An antibody Fv against a DUF5776 domain from Intestinibacter

The surface covered by this antibody was a patch of beta strands and adjoining loops on a DUF5776 domain-containing protein from Intestinibacter. It offered valines, an isoleucine and a phenylalanine, mixed with lysines, an aspartate and small hydroxyl side chains.

The target sequence was: MASKTEYLRIISDSVNIHSSADFNSSSVVGKVKKGDVFTIAQKIERTGTDMYKLKSGVYITASTKYVEVFER

The starting Fv was: VH: EVQLVQSGAEVKKPGESLKISCKGSGYSLTNSVIGWVRQMPGKGLEWMGIIYVADSLARYSPSFQGQVTISADKSISTAYLQWSSLKASDTAMYYCARQGILGGKLALDIWGQGTMVTVSS VL: DIQMTQSPSTLSASVGDRVTITCRASQSISNNLAWYQQRPGKAPKLLIYKASSLQSGVPSRFSGSGSGTEFTLTISSLQPDDFATYYCQHSAGFLSPFTFGQGTKVEIK

Modelled complex:
């Protein structure tokens, strides 16, 4: 029985990509667009909004306002 | 000794197809962002497109959108640049390069050796 | 689109000279600027990233400075291997376009 992989899809017009697991403007290293799909490497639990780490090592918000999670 | 190793030089005629490769050596490019850069003879560097290999998410320069296909096969640590129909104006050196991302670098920190493509009647 | 303009296009220099190359962005790019060296017949090589950070393995005679719209690459004492073409480059971010300057060729005097 193969384990399922979790993905996220961008559901807002754009979302910031961060170089570290924080929402500081100084950590913003790009933006991704509605419809983009990424593999989730790790969920990062935070006091506020959680983040997802991507396989490239960058971070994105876990807020369901901006992303939706699904499996395959 | 992390390298990007590109396929060999090509001599082609207008109208022929071509697929050139860029393979990670000493590391896997599966989690990497790989860019393709054109250098026409005696000219500067031009960005063609970029691919996030892990999710096969490619983006193209407006000048190259619809002109080339960027793809990858992560199982063999390889990215590709492909033309369906070459033109003489495609004669150039083509580089692949890795976008370093850690620490907000956002620079091309590993370059392939280049693939010379010559398209002539 | 952001345009990157280098000056000069070509310069002649001797071994031991201090060389300064300038890159101007058409709008503020903060410190999101890299410098590359391309020797004749070779692939480009990263020298400087984030305007002033020296890439691993690059000699300390290379330095970068600037932010916003004006950036400078300096070679404190030119060596024979430094006769090459230098490019500045901006990236807007992850999976974003790379915009190169037109290049500066450093030639032997």
């Amino acid at each position: 029985m193969a384990s399922k992989t979790e993905y996220l899809r961008i559901i807002s017009d754009s979302v910031n990509i961060h170089s570290s697991a924080d929402f500081n403007s100084s950590s913003v290293v790009g933006k991704v667009k509605k419809g983009d799909v990424f593999t989730i490497a790790q969920k990062i639990e935070r006091t506020g909004t959680d983040m997802y780490k991507l396989k490239s090592g960058v971070y994105i918000t876990a807020s369901t306002k901006y992303v939706e999670v699904f499996e395959r | 000794e992390v390298q990007l190793v590109q396929s060999g030089a090509e001599v082609k005629k207008p109208g022929e197809s071509l697929k050139i490769s860029c393979k990670g050596s000493g590391y896997s490019l599966t989690n990497s962002v790989i860019g393709w850069v054109r250098q026409m003879p005696g000219k500067g560097l031009e960005w063609m497109g970029i691919i996030y290999v892990a999710d096969s998410l490619a983006r193209y320069s407006p000048s190259f959108q619809g002109q080339v296909t960027i793809s990858a096969d992560k199982s063999i640590s390889t990215a590709y640049l492909q033309w369906s129909s070459l033109k003489a104006s495609d004669t150039a050196m083509y580089y692949c390069a890795r976008q370093g991302i850690l620490g907000g670098k956002l620079a091309l920190d590993i370059w392939g050796q280049g693939t010379m493509v010559t398209v002539s009647s | 689109d952001i345009q990157m303009t280098q000056s000069p296009s070509t310069l002649s220099a001797s071994v031991g000279d201090r060389v300064t190359i300038t890159c101007r962005a058409s709008q503020s790019i903060s410190n999101n600027l890299a410098w590359y060296q391309q020797r004749p017949g070779k692939a480009p090589k990263l020298l400087i990233y984030k305007a002033s950070s020296l890439q691993s393995g690059v000699p300390s005679r290379f330095s970068g400075s600037g932010s916003g719209t004006e950036f400078t690459l300096t070679i404190s004492s030119l060596q024979p291997d430094d006769f090459a073409t230098y490019y500045c480059q901006h990236s807007a971010g992850f999976l974003s376009p790379f915009t190169f300057g037109q290049g500066t060729k450093v030639e032997i005097k």

Residues were numbered sequentially along each chain, without an antibody numbering scheme. All structures were computed, and every effect came from comparing predicted interfaces, with nothing measured.

At the start, heavy-chain CDR-H2 lay against the target's D36, F38, T39, K55 and S56, while CDR-H3 and light-chain CDR-L3 reached its V29. Each variant was compared with the reference, the best design up to that point.

All told, the light-chain F94->L variant was predicted to bind more weakly. In CDR-L3, F94 had nestled among the target's I17, V32, F38, S56 and V58. Leucine kept I17, V58 and a backbone hydrogen bond to V29 but lost the rest, suggesting that it filled this largely hydrophobic patch less well than a ring.

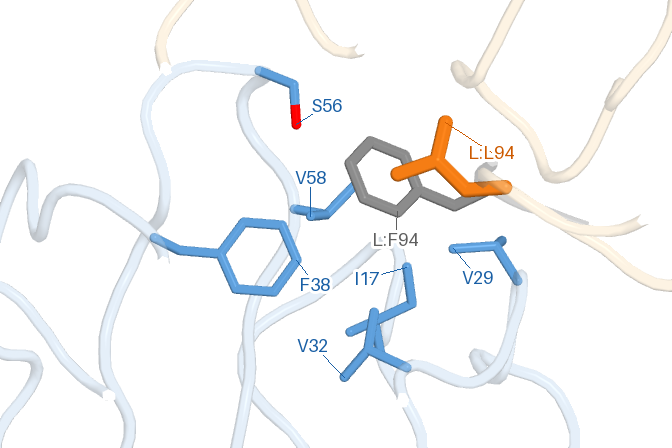
Light-chain F94->L, with the old side chain gray, the new one orange, and target residues including I17, F38 and V58 blue. In every panel, a dashed line is a polar contact in that particular model; the text follows the consensus of the predictions, so the two can differ.

After heavy-chain D55->V + I101->Y, the modelled hold was far looser, and no reliable pose emerged. D55 had hydrogen-bonded to the backbone and side chain of the target's T39, which a valine side chain cannot do. I101, in CDR-H3, had only grazed the target's S56 and V58. Either mutation could have been responsible.

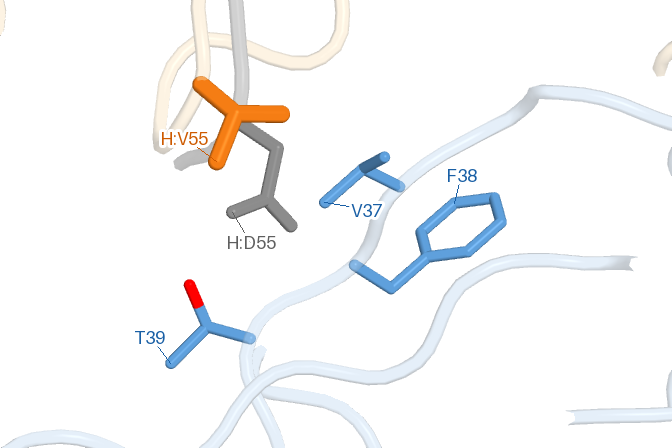
Heavy-chain D55->V, laid onto the reference pose, beside target V37, F38 and T39.

The predicted effect of heavy-chain Y52->L + light-chain F98->L was that binding became neither stronger nor weaker. Leucine preserved Y52's packing against the target's F38 and S56 but gave up hydrogen bonds to the backbone of K55 and S56, so these seemed dispensable here. Light-chain position 98 made no lasting contact in either form.

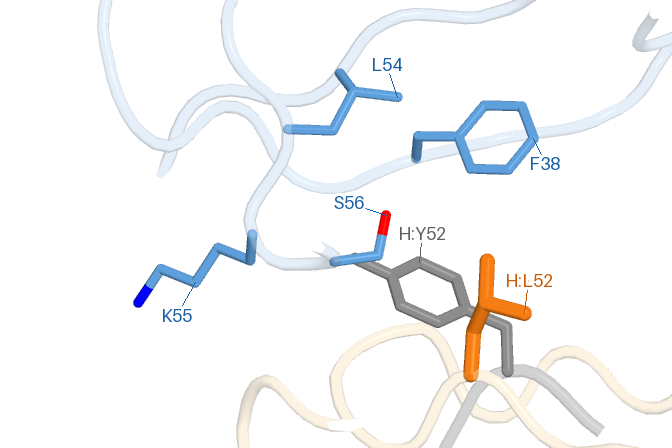
Heavy-chain Y52->L near target F38, K55 and S56.

For heavy-chain G104->L + light-chain F94->Y, the computed effect was about neutral. Leucine rested on the target's S19 and V29, where glycine had scarcely reached V29. Tyrosine traded the target's V32 and F38 for packing on V29 and a hydrogen bond to S56. Gains and losses may have cancelled.

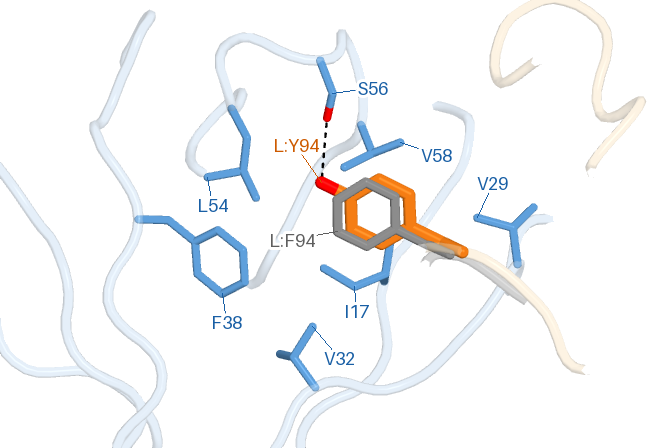
Light-chain F94->Y among target I17, V29, V32, F38, S56 and V58.

With light-chain L95->T, the antibody was expected to bind far less strongly. L95 had leaned on the target's F38, and without it the complex could not be placed with confidence. A shorter, more polar threonine was probably a poor partner for that aromatic ring.

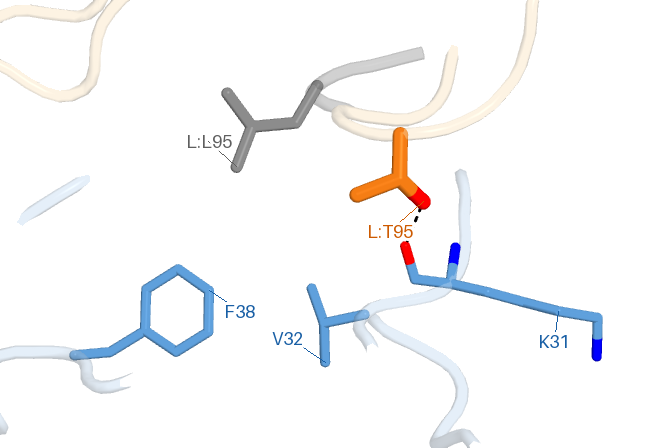
Light-chain L95->T near target K31, V32 and F38.

The heavy-chain R59->H + light-chain G93->W variant was predicted to bind far more weakly, with no dependable pose. R59 had formed a salt bridge with the target's D36, which a shorter, mostly neutral histidine would struggle to maintain. Tryptophan also added bulk where G93 had brushed the target's V29 and G30. The two effects could not be separated.

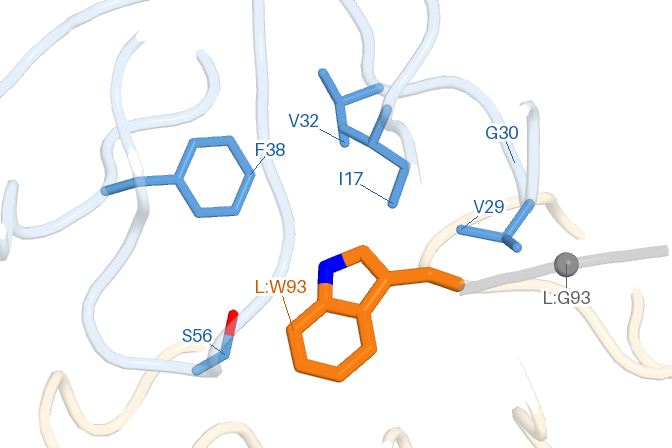
Light-chain G93->W near target V29, G30 and V32.

After heavy-chain L106->P, the predicted grip was far looser, and the pose became uncertain. L106, in CDR-H3, had covered the target's V29. Proline has less reach and restricts the backbone, so it may have removed that hydrophobic contact and distorted the loop too.

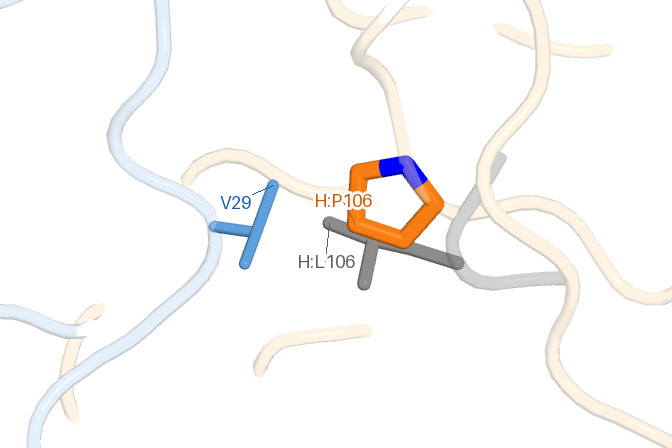
Heavy-chain L106->P beside target V29.

The predicted effect of heavy-chain N31->Y was much weaker binding. This CDR-H1 asparagine had rested against the target's K55, whereas tyrosine yielded no trustworthy arrangement. The ring may have been too large, though the contacts alone did not establish that.

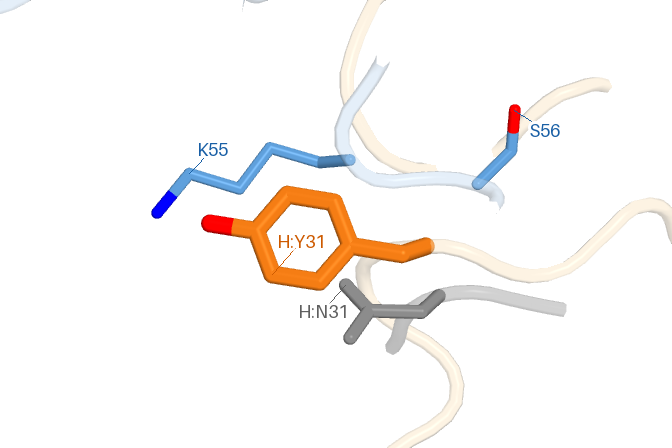
Heavy-chain N31->Y beside target K55 and S56.

For heavy-chain L57->I + G100->A, the computed effect was favorable, and this variant became the reference. Isoleucine lay on the target's D36 and F38, as leucine had, and position 100 had no stable contact before or after.

The pose shifted, however. In CDR-H3, I101 now packed against the target's S19, the G104 backbone hydrogen-bonded to S19, and K105 bonded to the backbone of the target's S26. Heavy-chain Y52 lost its bonds to the target backbone, and light-chain F94 left the target's I17. Alanine may have stiffened CDR-H3, or isoleucine may have reseated CDR-H2, but neither was tested alone.

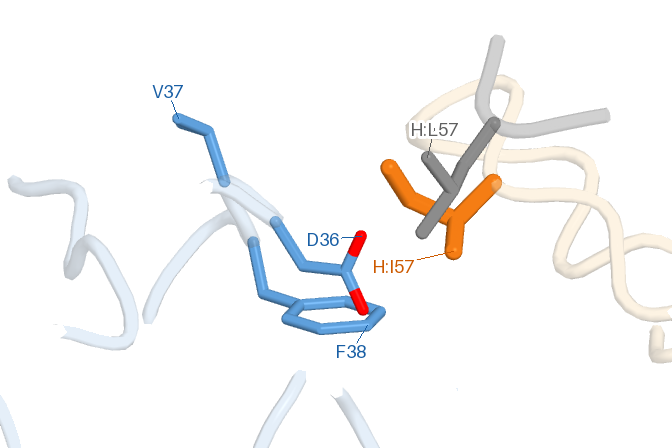
Heavy-chain L57->I against target D36, V37 and F38.

With heavy-chain A54->V added, the antibody was expected to bind more strongly, and this mutation was also carried into the reference. Both residues touched the target's K55. Valine plausibly covered more of the lysine's hydrocarbon stem, improving an existing contact.

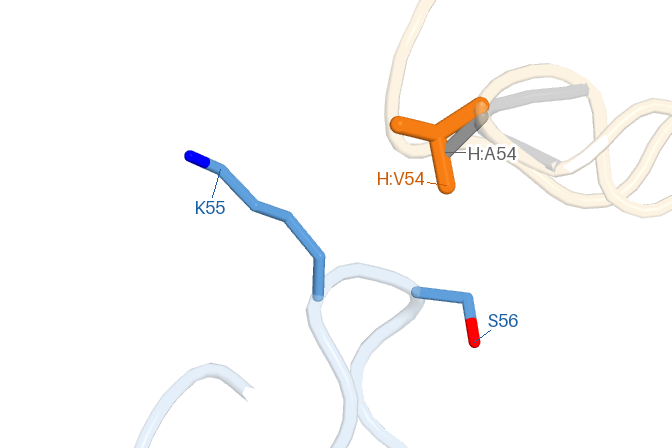
Heavy-chain A54->V beside target K55 and S56.

Overall, the heavy-chain N31->Y + I57->L variant was predicted to bind far more weakly, and had no convincing pose. The mutations altered the contacts with the target's K55 and with its D36 and F38, respectively. Tyrosine was the likelier cause, since it had done the same alone, while leucine had been accommodated in the starting design.

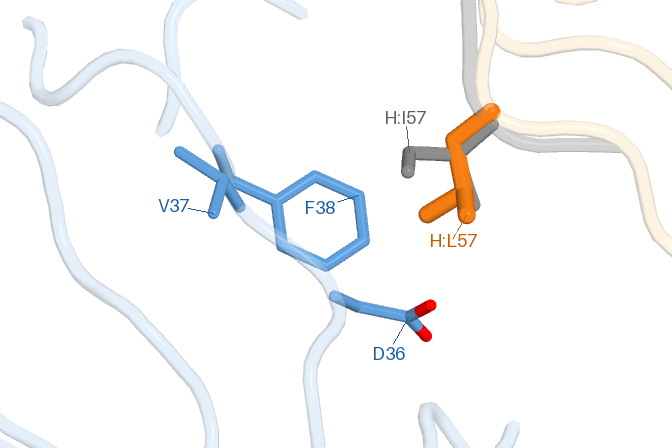
Heavy-chain I57->L, laid onto the reference pose, near target D36, V37 and F38.

After heavy-chain Y52->K + D55->S, the modelled hold was far looser, and no pose could be trusted. In the reference, Y52 lay on the target's I17 and F38, an unwelcoming place for a charge. Serine, for its part, may have been too short to reproduce D55's bonds to the target's T39.

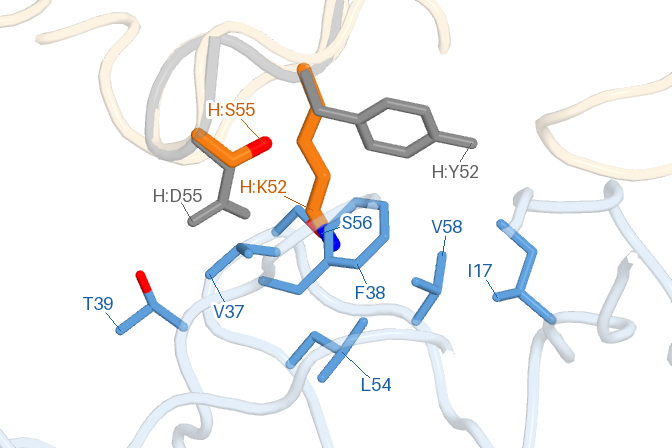
Heavy-chain Y52->K + D55->S, laid onto the reference pose, near target I17, F38 and T39.

Heavy-chain Y52->T + G104->L led to a prediction of much weaker binding. Threonine lost hold of the target's I17 and F38. Leucine touched the target's S19, but the backbone bond there vanished, as did the contacts of heavy-chain I101 and K105. Light-chain F94 regained some old contacts without compensating. Threonine may have been too small, or the leucine, tolerated earlier, may not have suited the shifted loop.

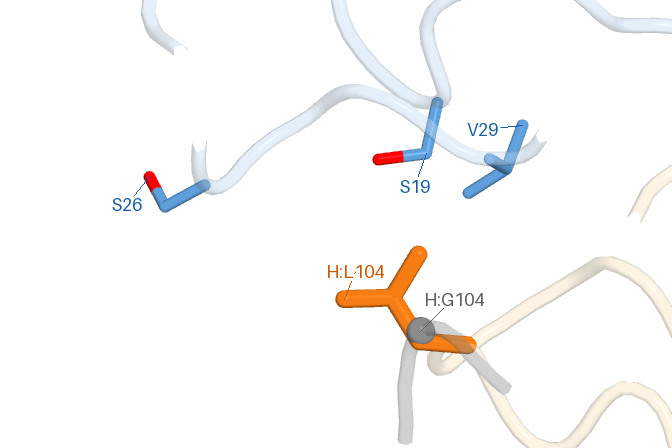
Heavy-chain G104->L near target S19, S26 and V29, with the old binder laid onto the new pose.

For heavy-chain K105->I + L106->G, the computed effect was strongly unfavorable. The bond to the target's S26 backbone and the packing on its V29 both disappeared, and the pose moved, separating heavy-chain V54 from the target's K55. An isoleucine side chain cannot donate a hydrogen bond, and glycine offers little to pack with, so CDR-H3 probably lost its footing.

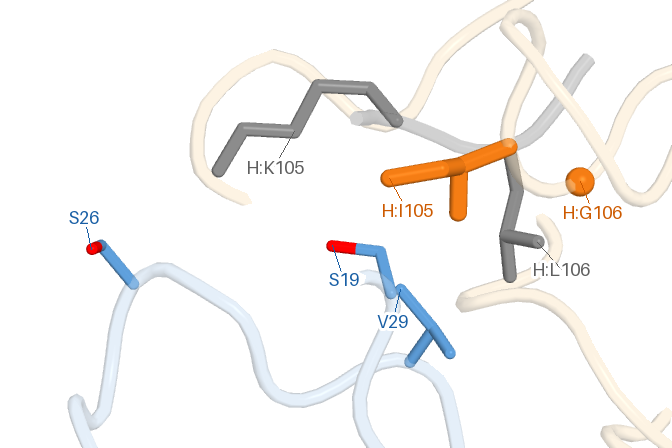
Heavy-chain K105->I + L106->G near target S19, S26 and V29.

With light-chain F94->Y alone, the antibody was expected to bind about as strongly as the reference. By now F94 only skimmed the target's V28 and K31. Tyrosine settled against V28, but this apparently peripheral contact added little, and the mutation was not kept.

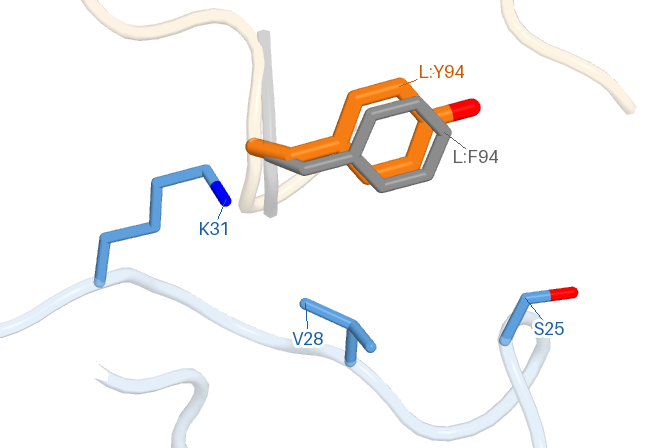
Light-chain F94->Y near target S25, V28 and K31.

All told, the heavy-chain L29->I + light-chain F94->Y variant was predicted to bind about the same. Tyrosine again met the target's V28, while heavy-chain position 29, in CDR-H1, stayed out of regular contact. That conservative swap seemed to matter little.

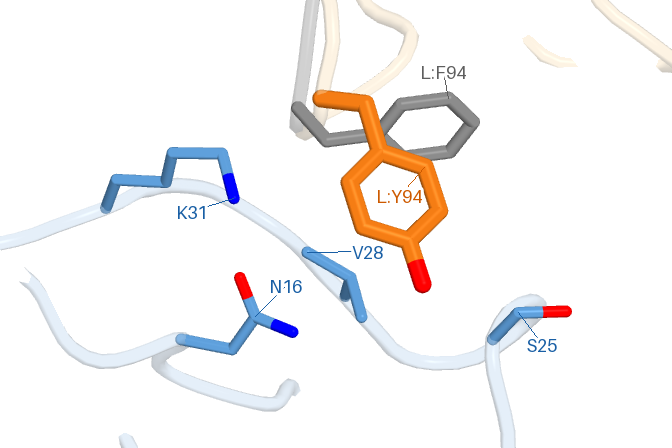
Light-chain F94->Y near target N16, S25, V28 and K31.

After heavy-chain V54->E + D55->V, the predicted grip was far looser. Glutamate made no salt bridge with the target's K55, instead leaving it and hydrogen-bonding to T39. Valine at position 55 lost the aspartate's T39 bonds and only grazed the strand, while heavy-chain I101 and K105 lost the target's S19 and S26. Moving the acid along by one position apparently could not preserve the arrangement.

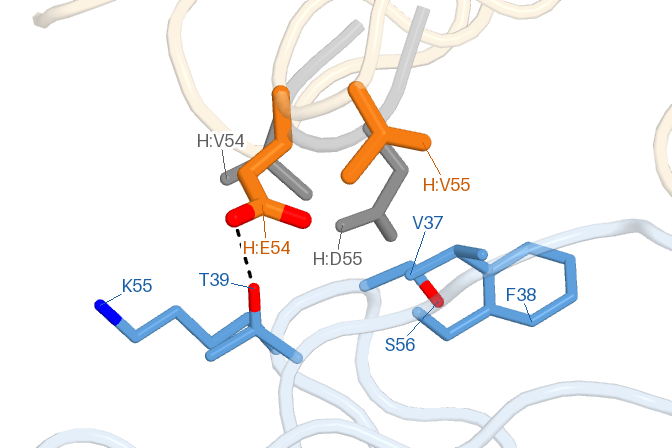
Heavy-chain V54->E + D55->V near target F38, T39 and K55.

The expected effect of heavy-chain Y52->F + D55->F was much weaker binding, with no credible pose. Position 52 kept a ring suited to the target's I17 and F38, but position 55 exchanged its hydrogen bonds to T39 for nonpolar bulk. That seemed the more probable cause, although it was not isolated.

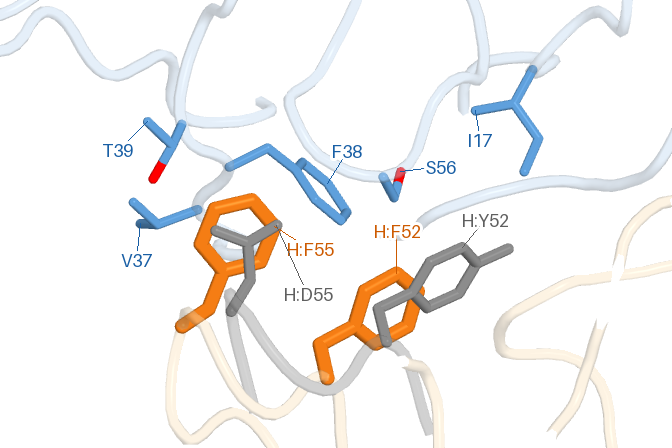
Heavy-chain Y52->F + D55->F, laid onto the reference pose, near target I17, F38 and T39.

The best design overall carried heavy-chain A54->V + L57->I + G100->A. Its interface was modelled with confidence, and it was predicted to bind far better than the start.

Its sequence was: VH: EVQLVQSGAEVKKPGESLKISCKGSGYSLTNSVIGWVRQMPGKGLEWMGIIYVVDSIARYSPSFQGQVTISADKSISTAYLQWSSLKASDTAMYYCARQAILGGKLALDIWGQGTMVTVSS VL: DIQMTQSPSTLSASVGDRVTITCRASQSISNNLAWYQQRPGKAPKLLIYKASSLQSGVPSRFSGSGSGTEFTLTISSLQPDDFATYYCQHSAGFLSPFTFGQGTKVEIK

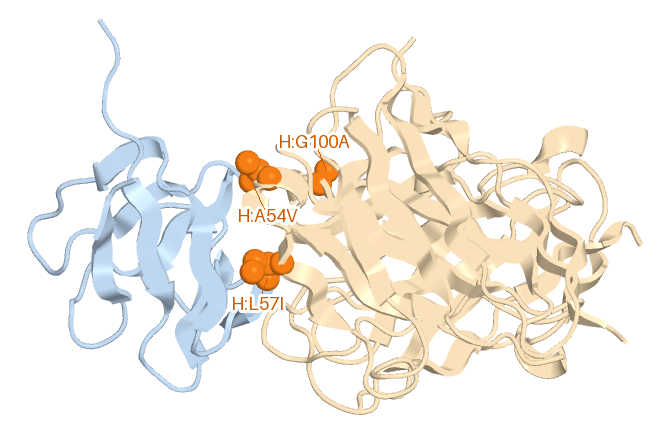
The final complex, with the target pale blue, the binder pale orange, and side chains that differ from the start as orange spheres.

So what did this target want? The predictions favored hydrophobic cover for its F38 and I17, with a sizeable side chain such as tyrosine at heavy-chain 52 and isoleucine beside F38 at 57. They favored valine at heavy-chain 54 and the compact N31 against the target's K55. Heavy-chain D55 supplied hydrogen bonds to the target's T39, and R59 a salt bridge to its D36. Every variant replacing either fared far worse, though always with another mutation present.

In CDR-H3, the favored design combined A100 with I101 and G104 at the target's S19, K105 donating a hydrogen bond to its S26, and L106 covering its V29. On the light chain, leucine at 95 and a ring at 94 were preferred in the starting pose, though neither was a main contact in the final one.

The predictions argued against tyrosine at heavy-chain 31, proline at heavy-chain 106 and threonine at light-chain 95. Less directly, they discouraged small polar or charged residues at heavy-chain 52, and stripping CDR-H3 of its contacting side chains. They favored modest additions of hydrophobic bulk with the polar anchors left in place.